Scientist: The target is lipid-A-disaccharide synthase from Bacillota, possibly just one domain of it, with this sequence: MKKVSILLVGGIRDEKAAKIIQNLKSGLSQREINADVQFVNTYKTQDLSIFEDKMDMVVTAGTAAIQTKLPVIQGLCLLYPWMGMDKLYQDIEKNIK

The starting design is a minibinder of 63 residues: SSDGEEEEKRAIYEFVLETLEEYGVDVSEVKRELEAILGNPENDVDQAEAGAKAIYKKYKAKA

This is the structural model for those sequences.
Amino acid sequence: MKKVSILLVGGIRDEKAAKIIQNLKSGLSQREINADVQFVNTYKTQDLSIFEDKMDMVVTAGTAAIQTKLPVIQGLCLLYPWMGMDKLYQDIEKNIK
Amino acid sequence: SSDGEEEEKRAIYEFVLETLEEYGVDVSEVKRELEAILGNPENDVDQAEAGAKAIYKKYKAKA
Repeated sequence: MKKVSILLVGGIRDEKAAKIIQNLKSGLSQREINADVQFVNTYKTQDLSIFEDKMDMVVTAGTAAIQTKLPVIQGLCLLYPWMGMDKLYQDIEKNIK
Repeated sequence: SSDGEEEEKRAIYEFVLETLEEYGVDVSEVKRELEAILGNPENDVDQAEAGAKAIYKKYKAKA
């Protein structure tokens, strides 16, 4: 099983982020990916530089512009899974080393 | 809060439009329907999302 570290970034409530993290980890686990997911609330933190050496990629759950050296993956489907999740999983897979 | 609701409505709007555009849908009419739902002050975020979901499914079925 492949292992990845994902920084989930968005202006969302902590309890909603927790549900999103569990859903994301579950979906990736079905694809043989063990994800460690850390949430950053953009209302609390704007500087992501402390995460850049620790994390593999950023997944966004919002529309705010994110400045980082890490690959950035659009993850709005995490908020609206009725639009489908497959593209997100594929994008994450493409960024695994 | 009302700031979080506005951000969420904006995210729904942009995400539905961008996704339908990727399917090749002409989004001019979708914008009007979404703005009517998301701009209605009587709709809370859950009602706005339900309306956006219905609009998405309607136009996706045409693609």

How does it sit on the target?

Colleague: It has no reliable predicted placement. Every structure and outcome we discuss is computed rather than measured. Each variant is built on, and compared with, the best design so far, which we call the reference.

Scientist: Take F15->I, in the binder's first helix, where F15 has no established contacts. Where does that variant stand in predicted binding?

Colleague: About level with the reference, so the change is not kept. Trading the aromatic ring for a smaller, branched hydrophobic side chain still leaves the binder without a settled position.

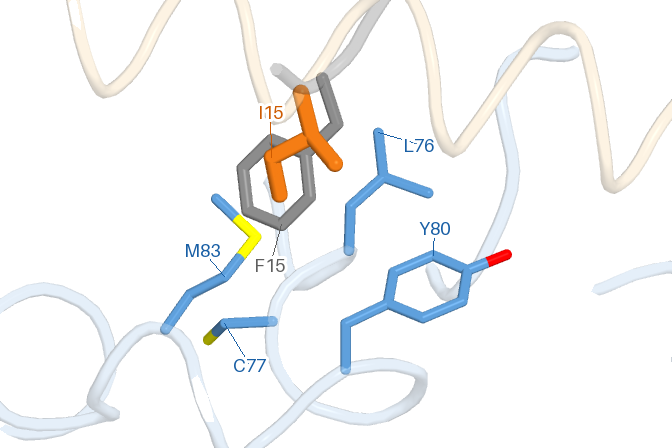
Binder change F15->I, with the old side chain gray, the new one orange, and target residues L76, C77, Y80 and M83 blue. Dashes in these pictures mark polar contacts in a single prediction; the text follows the consensus of the predictions, so the two can differ.

Scientist: How should F15->L with K53->L, in the binder's third helix, be ranked? Neither old residue has a known partner.

Colleague: Below the reference in the predictions, and still with no dependable placement. Leucine at binder position 53 replaces a charge with a greasy side chain, but there are no contacts to explain the drop or divide the blame.

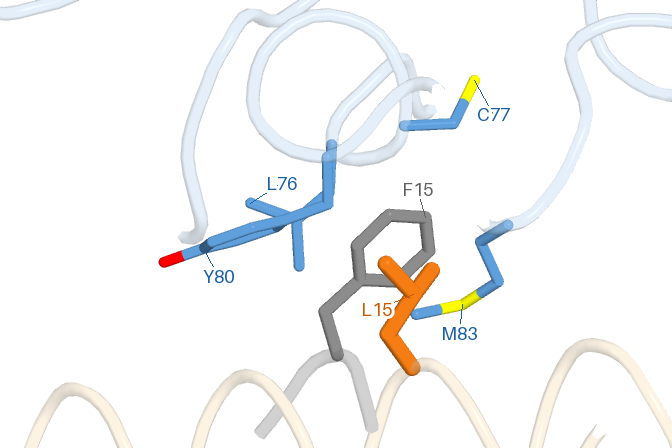
Binder change F15->L, with target residues L76, C77, Y80 and M83.

Scientist: Choose a label for E8->A with F15->A, trimming two first-helix residues that have no defined contacts: beneficial, detrimental or neutral.

Colleague: Neutral, as modelled. Removing an acid and a bulky ring leaves the binder's position uncertain, and the starting design remains the reference.

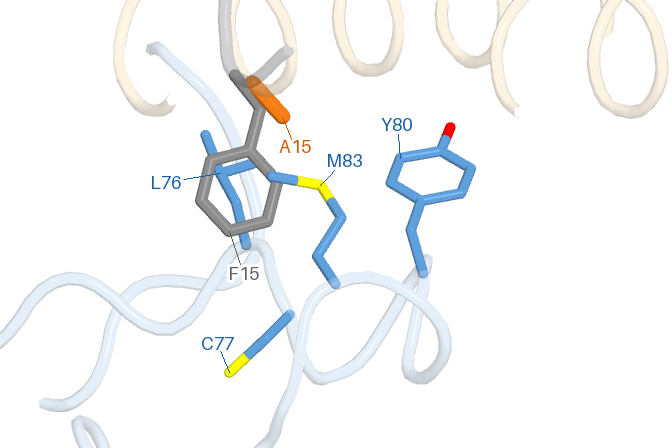
Binder change F15->A, with target residues L76, C77, Y80 and M83.

Scientist: Binder I12 and K53 have no assigned partners either. Is I12->M with K53->T neutral as far as binding goes?

Colleague: No, it's predicted to be detrimental, and no clear interface appears. Methionine is more flexible than isoleucine, and threonine suits a helix less well than lysine. Either could matter, but the cause is unresolved.

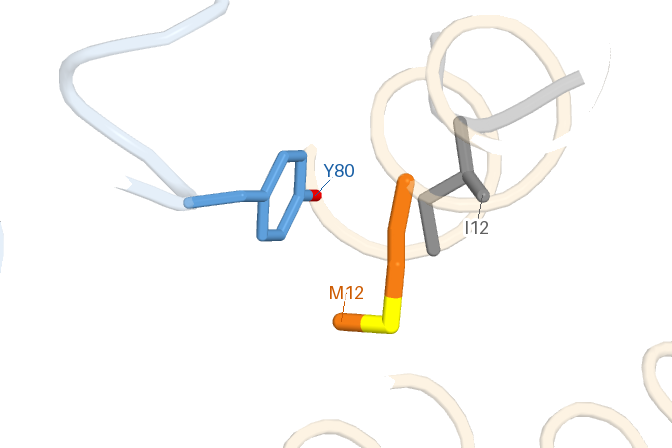
Binder change I12->M, with target residue Y80.

Scientist: If A11->E and F15->A, again at positions without established contacts, were the only differences from the reference, would binding remain the same?

Colleague: No, it is expected to increase, and this variant becomes the reference. The binder now takes a definite position. Its E11 hydrogen-bonds to Y80 in a target loop, while its A15 nestles against target L76, Y80 and M83.

Plausibly the small alanine lets the helix approach this hydrophobic patch while glutamate secures a polar contact beside it. F15->A brings no gain when paired with E8->A, which suggests that E11 matters, but neither of the present changes is tested alone.

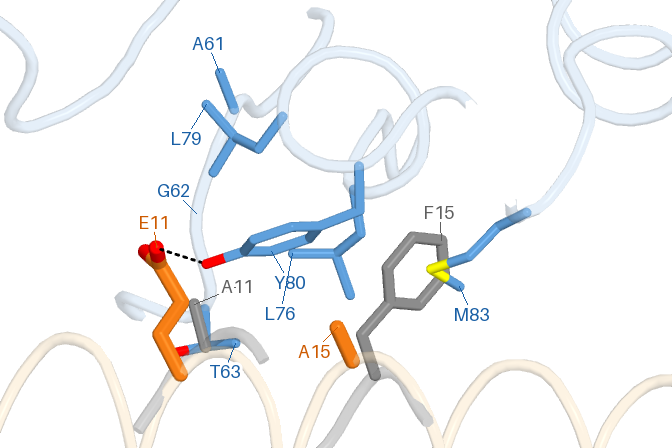
Binder changes F15->A and A11->E, with target residues including T63, L76, Y80 and M83.

Scientist: In this reference, Y56 of the binder's third helix lies against target W82 and M83 and hydrogen-bonds to the M83 backbone. Where does Y56->W stand?

Colleague: Ahead of the reference in predicted binding, so it is carried forward. W56 touches the same two target residues, although the backbone hydrogen bond goes, as does a contact between binder V16 and target W82. I infer that the broader indole ring covers these aromatic and sulfur-containing side chains well enough to outweigh both losses.

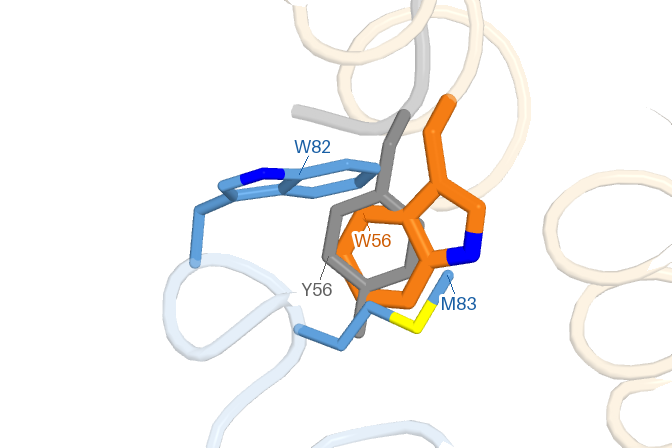
Binder change Y56->W, with target residues W82 and M83.

Scientist: Binder T19 rests on target L76 and M83, and binder W56 on target W82 and M83. How should T19->F with W56->F be ranked?

Colleague: Far below the reference in the predictions, with no trustworthy placement left. Phenylalanine may be too large for the threonine's space, too small to replace the tryptophan, or both. This pair cannot separate those possibilities.

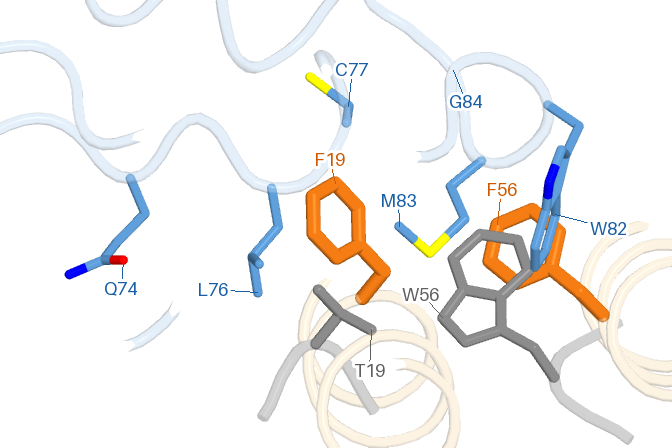
Binder changes T19->F and W56->F, with target residues including L76, W82 and M83.

Scientist: Binder E14 leans on T63 in a target loop and hydrogen-bonds to it. Which label fits E14->Q: beneficial, detrimental or neutral?

Colleague: Detrimental, by prediction. Q14 holds no lasting contact with the target. The hydrogen bond from binder E22 to target Q74 also disappears, although binder V16 regains target W82. Glutamine has nearly the same shape as glutamate, so the charged carboxylate is probably the better hydrogen-bond acceptor here.

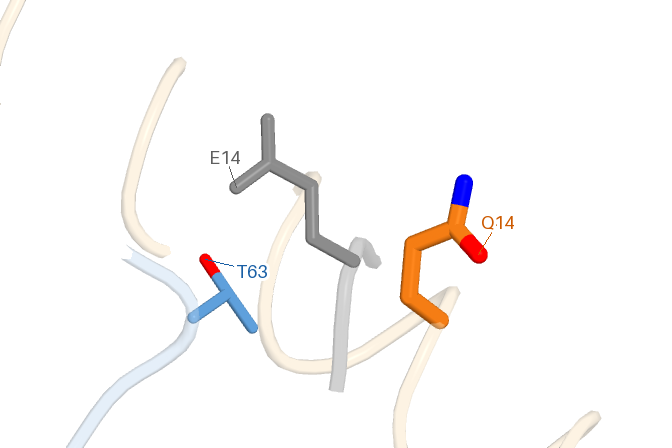
Binder change E14->Q, with target residue T63.

Scientist: What about the same substitution at binder E22, which hydrogen-bonds to Q74 on a target strand? Is E22->Q neutral for binding?

Colleague: Yes, about neutral as computed, so the reference keeps E22. Q22 only grazes target Q74 and K87, but binder E18 picks up a hydrogen bond to Q74. That handover may explain why this position tolerates an amide better than position 14 does.

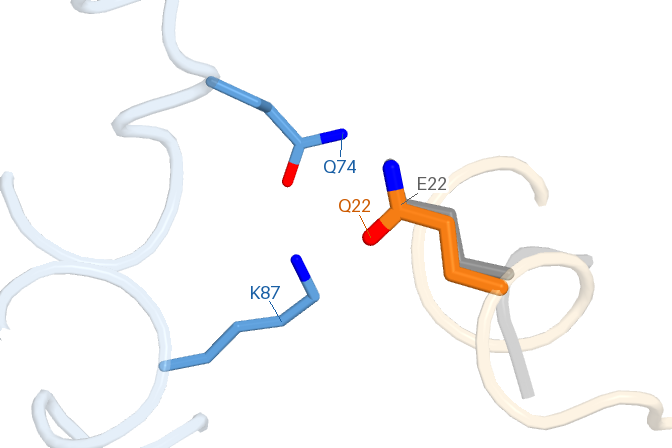
Binder change E22->Q, with target residues Q74 and K87.

Scientist: Binder E14 bonds to target T63, and binder E18 lies against target L76. With E14->P and E18->P as the only differences, would binding stay the same?

Colleague: No, predicted binding would fall sharply, and the binder can no longer be placed reliably. Proline lacks the backbone hydrogen that a helix needs for its internal bonding. Two of them a turn apart probably distort the first helix, besides removing side chains that touch the target.

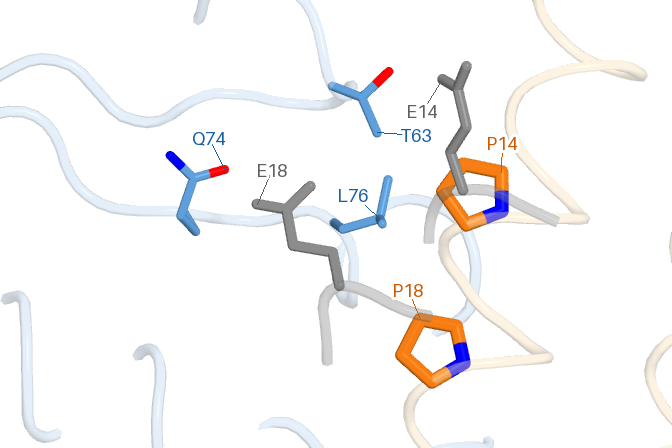
Binder changes E14->P and E18->P, with target residues T63, Q74 and L76.

Scientist: Binder A15 touches target L76 and Y80. Binder E49, in the third helix, touches target Y80 and W82 and hydrogen-bonds to the latter. Where does A15->Y with E49->M stand?

Colleague: Far behind the reference, as modelled, and without a defined interface. Tyrosine may crowd a space that alanine fits, while methionine cannot match a carboxylate's hydrogen bonding. Either change could be responsible.

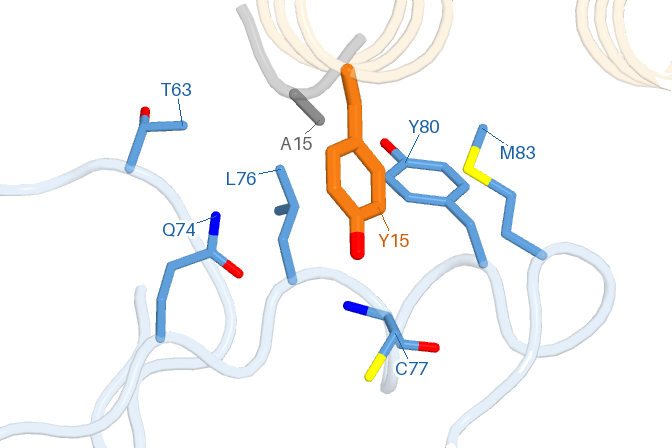
Binder change A15->Y, with target residues including L76, Y80 and M83.

Scientist: Binder I12 sits against target Y80. How should I12->F alone be ranked?

Colleague: Far below the reference in predicted binding. This single change costs the binder its settled position. An aromatic ring might seem a natural partner for tyrosine, but the space probably suits isoleucine's compact, branched shape and cannot take a longer, rigid group.

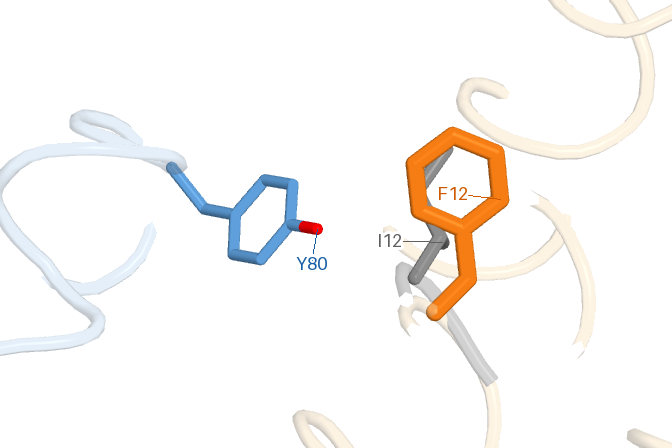
Binder change I12->F, with target residue Y80.

Scientist: Return to binder W56, which covers target W82 and M83. Is W56->L beneficial, detrimental or neutral?

Colleague: Strongly detrimental in the predictions, with no convincing placement. Leucine is hydrophobic and comfortable in a helix, so those properties seem insufficient. Together with tryptophan's advantage over tyrosine, this suggests that the patch needs a broad, flat surface.

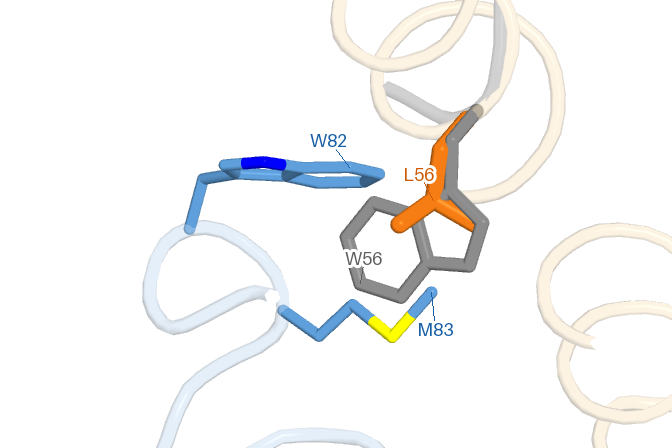
Binder change W56->L, with the variant laid onto the earlier design's pose beside target residues W82 and M83.

Scientist: Is E11->M with W56->V neutral? Binder E11 hydrogen-bonds to target Y80, and binder W56 has those same partners, target W82 and M83.

Colleague: No, it's predicted to be highly detrimental, and the binder's position becomes uncertain. Methionine gives up the carboxylate, and valine offers even less surface than leucine. Losing the tryptophan could be enough by itself, so this says little about E11 separately.

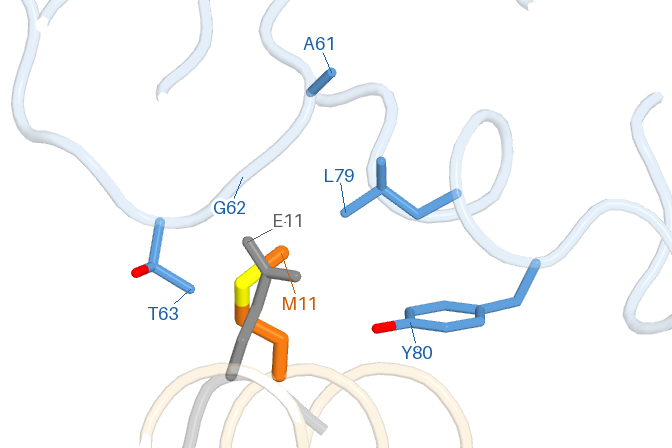
Binder change E11->M, with target residues including G62, T63, L79 and Y80.

Scientist: Binder G4 has no persistent target contact, while binder E18 rests on target L76. If G4->S and E18->I were the only differences, would binding remain the same?

Colleague: No, it is expected to increase greatly, and both changes enter the reference. Binder I18 touches target T63 as well as L76, while binder S4 still has no steady partner.

Isoleucine probably suits the leucine and the threonine's methyl group, and avoids the cost of partly burying a charge. The contacts point toward position 18, but serine might help by steadying the start of the helix, and no variant separates the two.

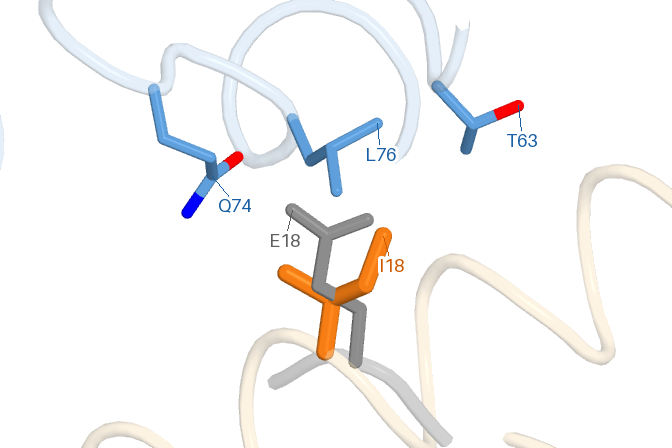
Binder change E18->I, with target residues T63, Q74 and L76.

Scientist: Binder K53 lies along target W82, next to where binder W56 meets target W82 and M83. Where does K53->I with W56->Q stand against this reference?

Colleague: Far behind in predicted binding. Both new residues touch target W82, but Q56 does not reach target M83. The first helix seems to shift too. Binder E14 loses its hydrogen bond to target T63, and binder I18 loses its contact there. Binder A15 exchanges target Y80 for W82 and M83, and binder E11 gains target L76.

Losing the indole may let the whole binder slip, which would fit the other results at position 56, though K53->I could contribute.

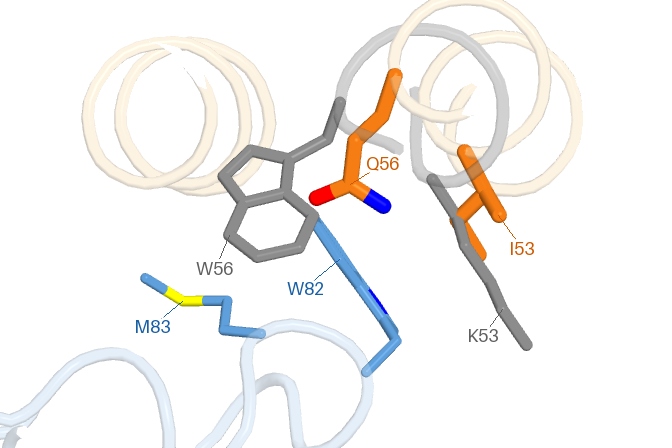
Binder changes W56->Q and K53->I, with target residues W82 and M83.

Scientist: Which design comes out best overall?

Colleague: The one carrying G4->S, A11->E, F15->A, E18->I and Y56->W. It is predicted to bind far better than the start, through a confidently modelled interface. Its sequence is: SSDSEEEEKREIYEAVLITLEEYGVDVSEVKRELEAILGNPENDVDQAEAGAKAIWKKYKAKA

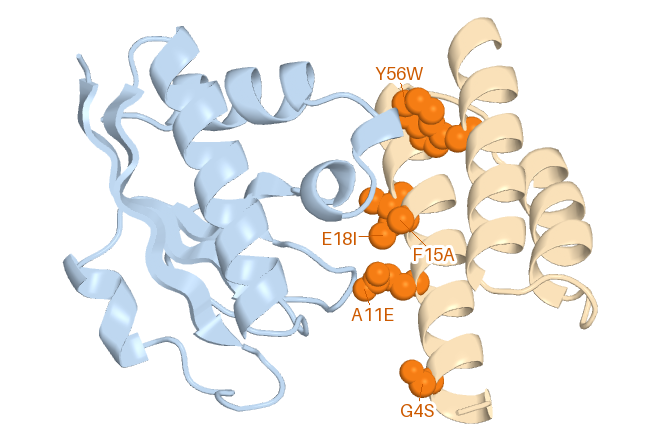
The whole final complex, with the target pale blue, the binder pale orange, and the side chains that differ from the start as orange spheres.

Scientist: So what does this target want from a binder?

Colleague: The predictions favor two helices covering the hydrophobic patch of target L76, Y80, W82 and M83. On the binder's first helix, they favor compact side chains: I12 against target Y80, a small A15 against L76 and Y80, a nonpolar I18 across T63 and L76, and T19 beside L76 and M83. On its third helix, they favor a broad tryptophan at position 56 over target W82 and M83, with binder E49 and K53 also meeting W82.

Around that core, they favor hydrogen bonds from binder glutamates: E11 to target Y80, E14 to T63 and E49 to W82, though only E14 is tested alone. Binder E22 bonds to target Q74 but tolerates glutamine, at least while binder E18 is there to take over. Binder Y23 adds a contact with target K87.

They disfavor phenylalanine at binder position 12, glutamine at 14 and leucine at 56. From paired changes, and so less certainly, they also disfavor large rings at 15 or 19, other smaller residues at 56, and prolines within the first helix.